Swaps in a nanobody against a DUF1844 domain-containing protein

The target was a DUF1844 domain-containing protein, with the sequence: MSDTSPAASPASHDAPQTPGFDAMTRDIADVPAVEVITTVAVHLMSAAAVNLGLAEEGEAHKDLDEARKLIQALAGLMDASATEISSFHAAPLRDGLKSLQLAFREASLVPDEPGQGPGEKYTGPVFG

The starting nanobody, numbered sequentially rather than by an antibody scheme, was: EVQLVESGGGLVQPGGSLRLSCAASGFTFSLFSMSWVRQAPGKGLEWIGRINFLGDTYYNPSLKSLVTISRDNSKNTLYLQMNSLRAEDTATYYCARARLGDYFSPDDGIDGLVYWGQGTTVTVSS

Predicted starting complex, target first:
């Protein structure tokens, strides 16, 4: 528990409105499906970014085989869920996926041919 | 190298409005949550709010009615709109970047903020 955490300490903090974390601790029976899907998409995106060395603590930690798997899964999830994800979240999720696909290409010693990169089965070729 | 450059500060009369900008470079802006923090003269840091990369916003409850945070990923820019400004809103305003993956954390506040801009000063005075 940190001094600046929204936790209950009287010396600490007004609790911020953080629906994502609260949703992760709620009874799964009470969580709307679109919220579960969006949460999973965000987890996939963050994990992929870590494996591309984009996190502060993970700059020495790159694993392109893991990043490929995660980007592929993210793209598939978004494709399968296109009608469920809100329009408000759809654009930033697509932008994030594109950023990951481009970062993967930049990190690759031998870049995939257009259309062959992770997730491009679902998105088509990614152009920078 | 990560750079965050705030702008838009200045002198404003009570009741006025001001929009601050934070230009980001040196990292993949679209993947990170961003925060605004302020420091009144002689006081500690006060967290204003956070916007995640999906555009969801989270605010300090005491400031929620006065501020709006937005971002434009195509311009790598974070914004803070402030309305109905009061003398107590006089402060240096900072943008800051969270660690990657700090999307779901209830630790909204300053503890997870790794990179900070140099700040822009807002003075609310008649």
């Amino acid at each position: 528990m940190s001094d600046t955490s929204p936790a209950a300490s009287p010396a600490s903090h007004d609790a911020p409105q953080t629906p994502g974390f609260d949703a992760m601790t709620r009874d799964i029976a009470d969580v709307p499906a679109v919220e579960v899907i969006t949460t999973v998409a965000v987890h996939l995106m963050s994990a992929a970014a870590v494996n591309l060395g984009l996190a502060e603590e993970g700059e020495a930690h790159k694993d392109l085989d893991e990043a490929r798997k995660l980007i592929q899964a993210l793209a598939g999830l978004m494709d399968a869920s296109a009608t469920e994800i809100s329009s408000f979240h759809a654009a930033p999720l697509r932008d994030g996926l594109k950023s990951l696909q481009l970062a993967f290409r930049e990190a690759s010693l031998v870049p995939d041919e257009p259309g062959q990169g992770p997730g491009e089965k679902y998105t088509g070729p990614v152009f920078g | 190298e990560v750079q965050l450059v705030e702008s838009g500060g200045g002198l404003v009369q009570p009741g006025g409005s001001l929009r601050l900008s934070c230009a980001a470079s040196g990292f993949t802006f679209s993947l990170f949550s961003m925060s605004w923090v302020r420091q009144a003269p002689g006081k500690g840091l006060e967290w204003i709010g956070r916007i995640n990369f999906l555009g969801d916003t989270y605010y300090n409850p005491s400031l929620k009615s006065l501020v709006t945070i937005s971002r434009d990923n195509s311009k790598n820019t974070l914004y803070l709109q402030m309305n109905s400004l009061r003398a107590e809103d006089t402060a240096t305003y900072y943008c800051a970047r969270a660690r990657l993956g700090d999307y779901f954390s209830p630790d909204d506040g300053i503890d997870g903020l790794v990179y900070w801009g140099q700040g822009t000063t807002v003075t609310v005075s008649s």

All structures and outcomes here were predicted by computation, and none was measured in an assay.

The first step, D56T in the binder's CDR2, was predicted to lower affinity relative to the starting design. The aspartate had lain against target H89 and formed a hydrogen bond with it. With threonine, the nanobody could not be placed reliably, so there were no new contacts to read. A carboxylate is a good partner for a histidine ring, and a neutral hydroxyl may have been a poor substitute. The starting sequence remained the working design.

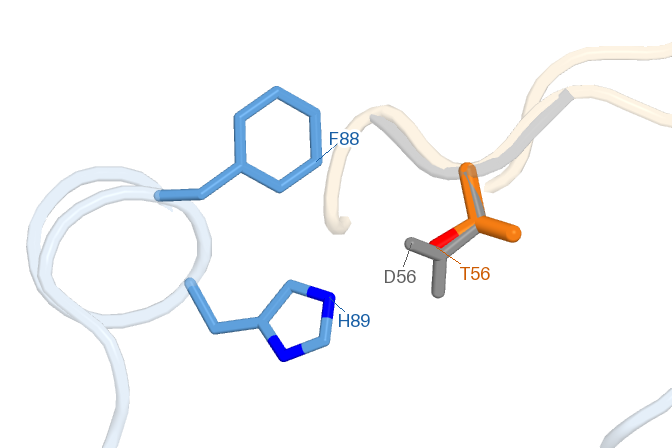
D56T near target F88 and H89, with the variant laid onto the earlier pose, the old side chain in gray, the new one in orange and target residues in blue. In every panel, a dashed line is a polar contact in that particular model; the text follows the consensus of the predictions, so the two can differ.

With S30T in place in CDR1, the target was predicted to be engaged better than by the working design. Threonine kept serine's hydrogen bond to target S99 and also rested against target D95, plausibly because it adds a methyl group while retaining the hydroxyl. The nanobody shifted as well. Its framework residue N73 gained a hydrogen bond to target D95, and the backbone of its L100 gained one to target E56, while its Y115 left E56. The benefit may have come partly from this resettling. S30T was carried forward.

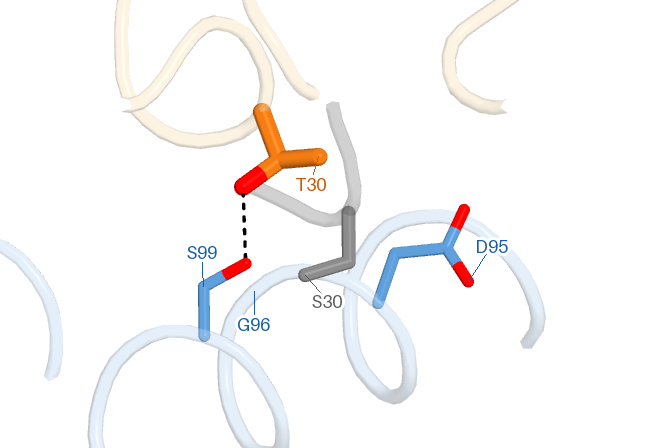
S30T with target D95, G96 and S99.

The model suggested that the next swap, Y103S in CDR3, left recognition of the target about the same. Tyrosine had touched target V42 and S46, with hydrogen bonds to S46 and the V42 backbone, whereas serine found no lasting partner. Elsewhere, binder D56 and Y58 picked up target T18, and binder T30 and N73 lost their contacts with target D95. Either these changes balanced out or the tyrosine contributed less than its contacts implied. The swap was not kept.

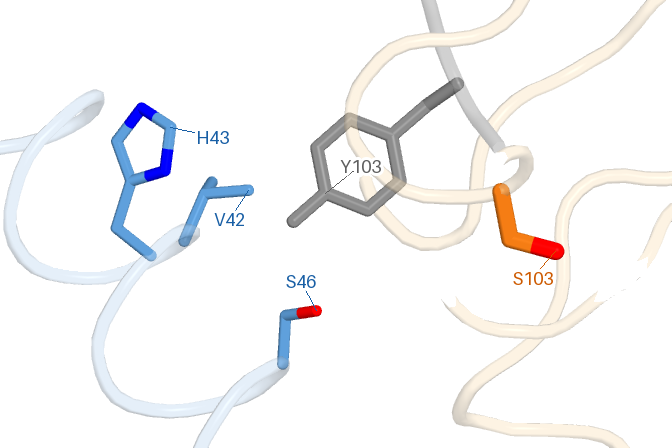
Y103S with target V42, H43 and S46.

D56I on the binder sent predicted binding far below that of the working design. Isoleucine's hydrocarbon side chain cannot reproduce the aspartate's hydrogen bond to target H89, and no dependable arrangement of the complex emerged. Together with the threonine result, this suggested a specific need for aspartate's polar chemistry, and D56 stayed.

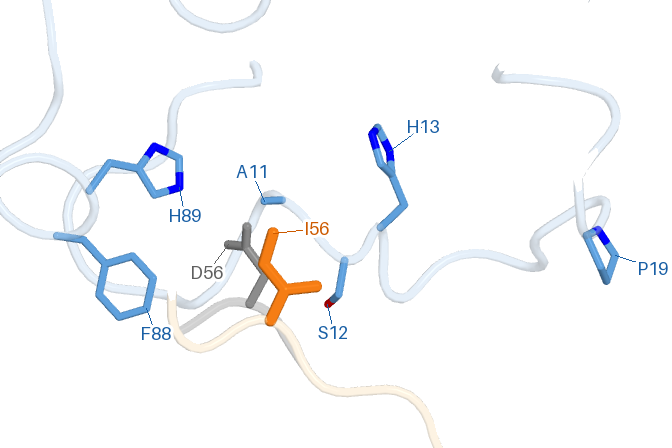
D56I with target H13, P19, F88 and H89 among the residues drawn.

The binder bearing L100Y in CDR3 was predicted to underperform the working design by a wide margin. The leucine had nestled against target A49, V50 and A55, a patch of small nonpolar side chains. The tyrosine variant could not be positioned with confidence. Its long, rigid ring and polar tip may have fitted that patch poorly, although without a reliable structure this remained an inference. Leucine was retained.

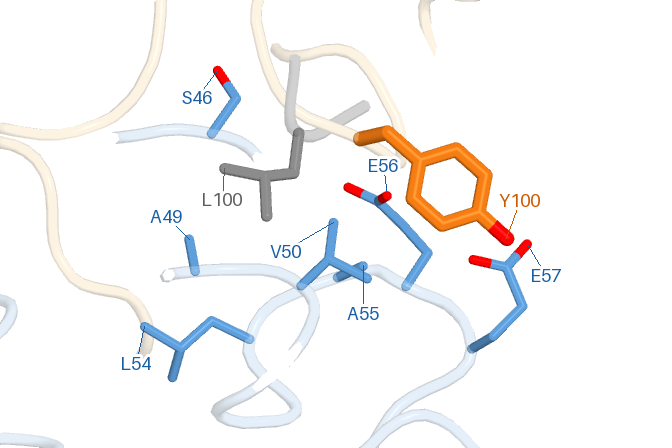
Binder L100Y laid onto the earlier pose, near target A49, V50, A55 and their neighbors.

D56T, now tried in the design carrying T30, was again predicted to be affinity-lowering. This time the contacts could be read: the hydrogen bond to target H89 was gone, and threonine only grazed target F88 and H89. Binder T30 also lost its contact with target D95, and binder N73 lost its hydrogen bond to that residue. A swap in one loop could therefore disturb contacts made elsewhere on the nanobody. It was dropped.

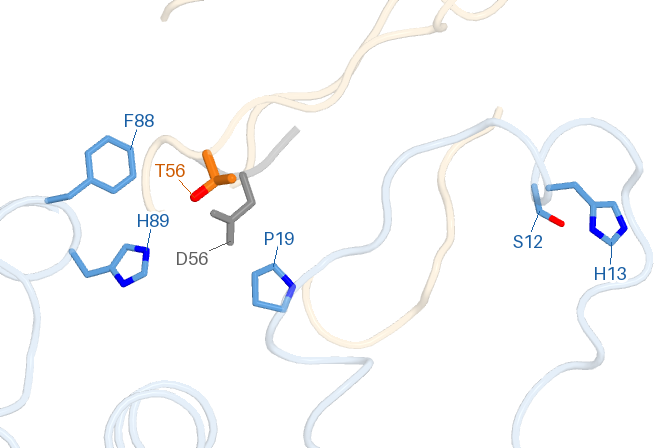
D56T with target S12, H13, P19, F88 and H89.

With Y103F in place, the modelled target was engaged about as well as by the working design. Removing the hydroxyl removed the hydrogen bonds to target S46 and the backbone of target V42, but the ring still lay against both residues. The pose moved, and binder L31 lost touch with the target's L100. Since serine had been tolerated too, neither the ring nor those hydrogen bonds appeared essential. The working design kept Y103.

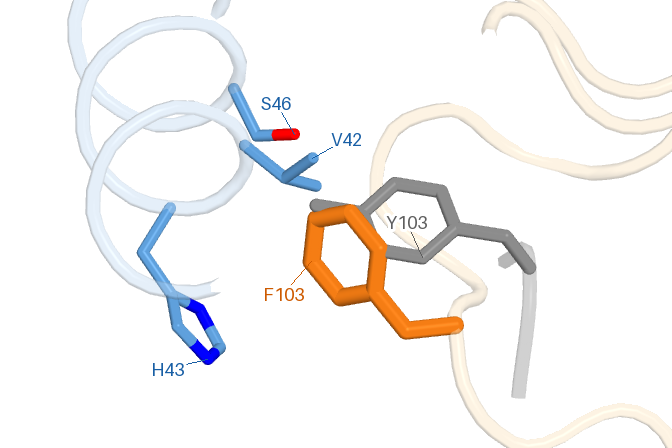
Y103F with target V42, H43 and S46.

The model suggested that L31T in CDR1 severely hindered recognition of the target. Leucine had sat against the target's M45, G96 and L100, and without it the prediction settled on no trustworthy pose. A glycine in a helix leaves room for a partner's side chain, and here methionine and leucine made that space hydrophobic. Threonine was probably too short and too polar to fill it, so L31 stayed.

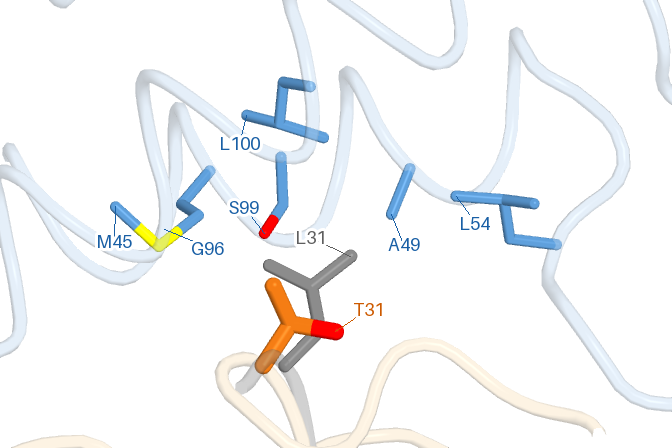
L31T laid onto the earlier pose, near the target's M45, G96, L100 and surrounding residues.

N52T on the binder raised predicted binding above that of the working design. Neither asparagine nor threonine at this CDR2 position touched the target consistently, so the contacts did not explain the gain. One possibility was that threonine, which branches close to the backbone, favored a loop shape that presented binder F53, L54 and D56 well. The working design now carried S30T and N52T.

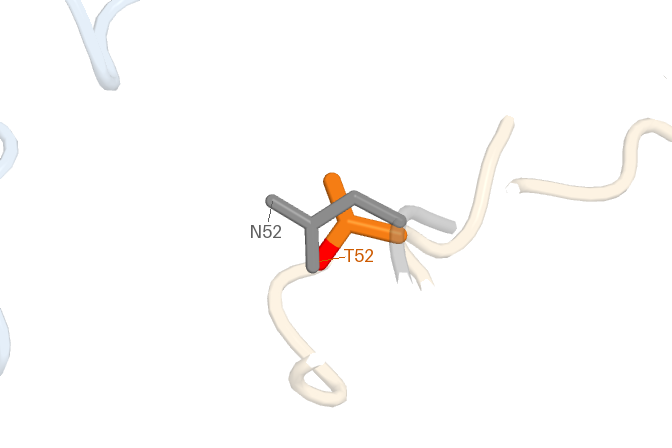
N52T, with no target residue near enough to be drawn.

The binder bearing D56T on this new background was predicted to fall far short of the working design. Once more, the hydrogen bond to target H89 gave way to a glancing touch on target F88 and H89. This time the other losses were in CDR3, where binder L100 parted from target V50 and binder F104 from target H43. The nearby swap at position 52 had not made the aspartate dispensable, and it was retained.

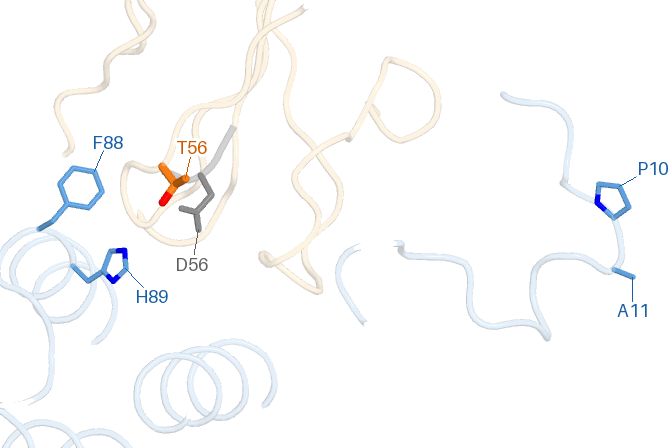
D56T with target P10, A11, F88 and H89.

The next step, F53I in CDR2, was predicted to enhance affinity. Isoleucine lay against target V42 and M45, just as phenylalanine had. Binder L31 lost its contact with target M45, and binder L54 lost its contact with target P92, so the improvement could not be traced to any added partner. A compact aliphatic side chain may simply have matched this nonpolar helix surface better than a broad ring. F53I joined S30T and N52T in the working design.

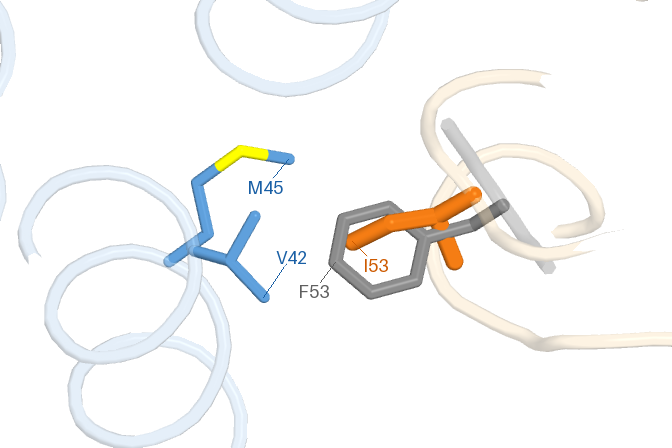
F53I with target V42 and M45.

With I53Y in place, the target was predicted to be engaged far less well than by the working design. Tyrosine kept the contacts with target V42 and M45 and added a hydrogen bond to the V42 backbone, while binder L54 regained target P92 in a shifted pose. Those contacts alone would not have foretold a loss. Isoleucine had now beaten both aromatic residues, which suggested that a ring was too bulky for the best fit, even with an extra hydrogen bond. I53 stayed.

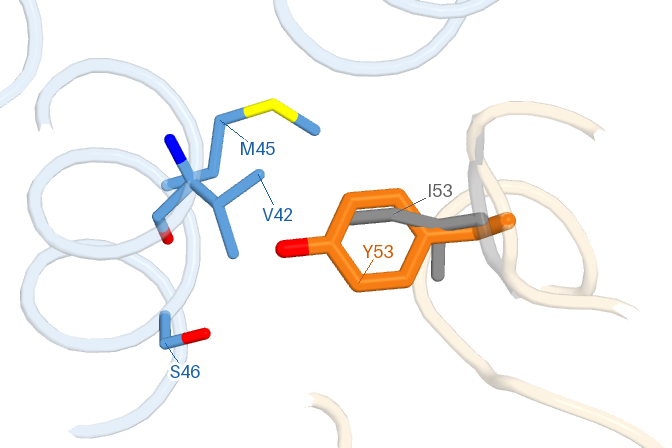
I53Y with target V42, M45 and S46.

The model suggested that D56K hindered recognition of the target. Aspartate had both touched target H89 and hydrogen-bonded to it, whereas lysine held no steady contact. The nanobody moved, and its L54 traded target H89 for P92. Lysine reverses the charge and lengthens the side chain, but neutral replacements had also fared worse, so the common cause was probably the lost pairing with H89. The swap was set aside.

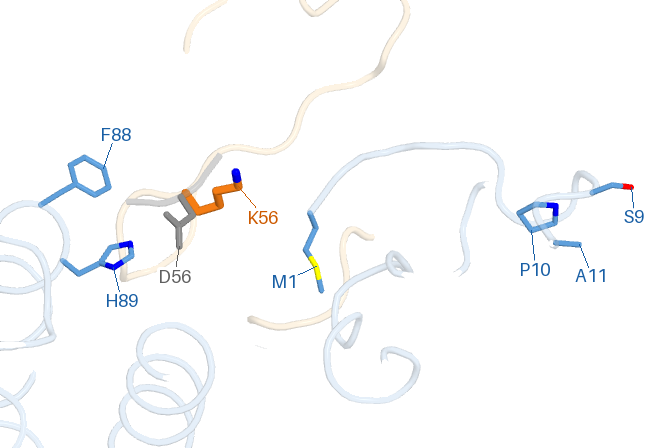
D56K with target P10, A11, F88 and H89 among the residues drawn.

L100R on the binder brought predicted binding down relative to the working design. Arginine formed a salt bridge with target E57 in an altered pose, but gave up leucine's contacts with target A49, V50 and A55. Charge pairs at a protein surface compete with water and often repay less than buried nonpolar surface does. As with tyrosine, the likely cost was losing leucine's fit to that patch, and leucine was kept.

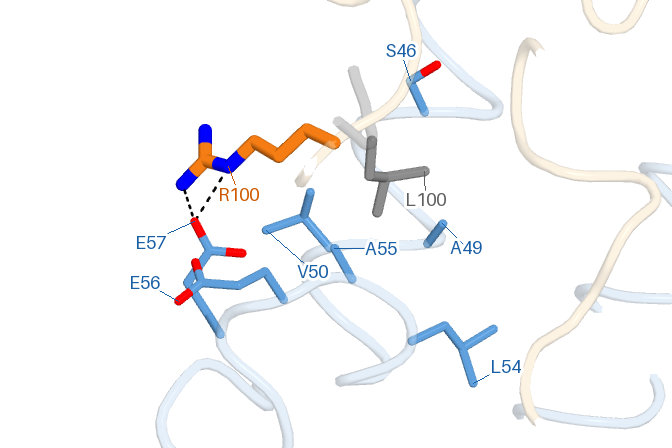
Binder L100R with target A49, V50, A55, E57 and their neighbors.

The binder bearing R97Y in CDR3 was predicted to perform much worse than the working design. Arginine had formed a salt bridge with target E56. Tyrosine, which is uncharged, made no persistent contact, and the pose changed. This suggested that the existing charge pair helped hold CDR3 against the target's acidic loop, whereas the one in the previous step had come at the expense of a hydrophobic contact. R97 was retained.

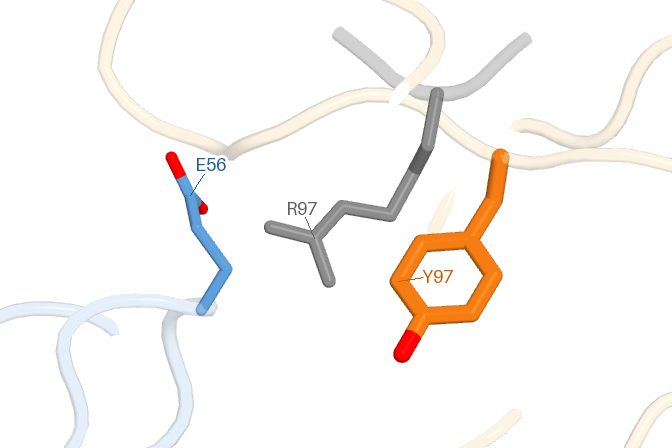
R97Y with target E56.

Variant D56R was predicted to be strongly affinity-lowering. Like lysine, arginine lost the contact and hydrogen bond with target H89 and found no stable alternative. The nanobody shifted and its L54 reached target P92, which did not make up the difference. Arginine is rich in hydrogen-bond donors, but this site appeared to favor a short, negatively charged acceptor. The working design was unchanged.

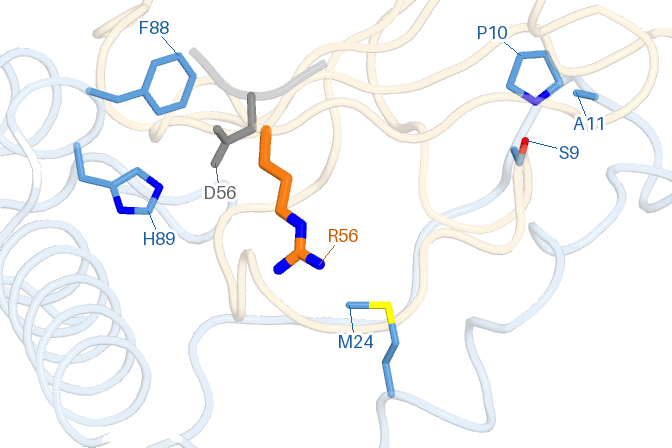
D56R with target M24, F88 and H89 among the residues drawn.

With Y115F in place in CDR3, the target was predicted to be engaged about as well as by the working design. Tyrosine had leaned on target E56, while phenylalanine made no consistent contact in the adjusted pose. The same contact had vanished during the favorable S30T step, so it seemed peripheral compared with the salt bridge from binder R97 to that glutamate. The swap was not carried forward.

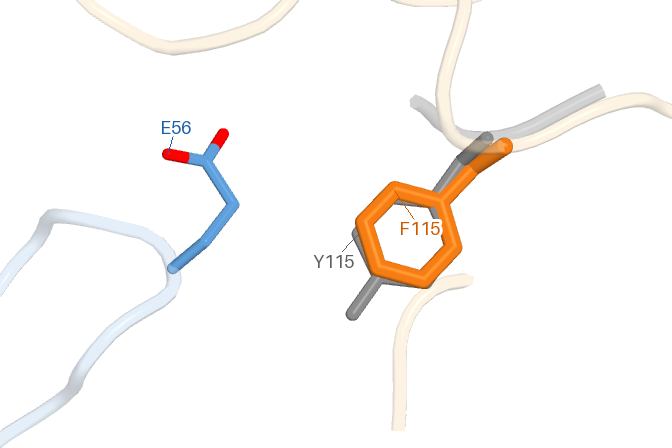
Y115F with target E56.

The model suggested that F104N in CDR3 made little difference to recognition of the target. Phenylalanine had rested on target T39 and V42. Asparagine maintained neither contact, and the nanobody repositioned. The contacts did not reveal why losing a large hydrophobic group cost so little, though the result echoed the tolerance of binder position 103 next door. F104 was kept.

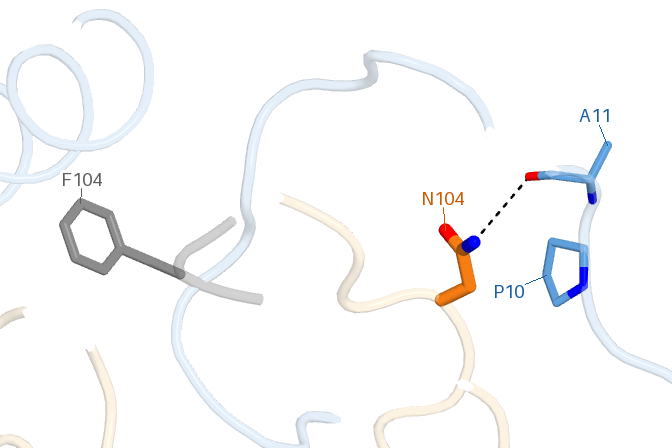
F104N near target P10 and A11, with the old binder laid onto the new pose.

The best design overall carried S30T, N52T and F53I. It was predicted to bind far better than the starting nanobody, and its interface was modelled with confidence. Its sequence was: EVQLVESGGGLVQPGGSLRLSCAASGFTFTLFSMSWVRQAPGKGLEWIGRITILGDTYYNPSLKSLVTISRDNSKNTLYLQMNSLRAEDTATYYCARARLGDYFSPDDGIDGLVYWGQGTTVTVSS

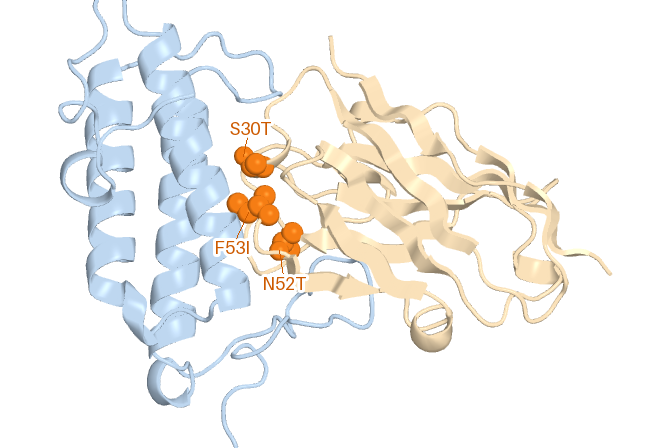
The whole final complex, with the target in pale blue, the binder in pale orange and the side chains that differ from the start as orange spheres.

Taken together, the predictions favored medium-sized aliphatic side chains on the target's nonpolar patches. These were binder L31 against target G96 and L100, binder I53 against target V42 and M45, and binder L100 against target A49, V50 and A55. Binder L54 lay similarly against target V42, H89 and L93, although it was never varied.

Around these patches, the predictions favored particular polar partners: aspartate at binder position 56 for target H89, arginine at 97 for target E56, and threonine at 30 for target S99 and D95. Threonine was also preferred to asparagine at binder position 52, perhaps indirectly. In the final model, binder N73 hydrogen-bonded to target D95 and binder R99 formed a salt bridge with target E57, but their importance went untested.

Binder positions 103, 104 and 115 tolerated the swaps tried, without gaining from them. The predictions argued against replacing binder D56 with a neutral or positive residue, giving up the charge at 97, putting an aromatic ring at 53, shrinking 31 to a small polar residue, or exchanging the leucine at 100 for a larger polar or charged one, even when the swap offered a new hydrogen bond or salt bridge.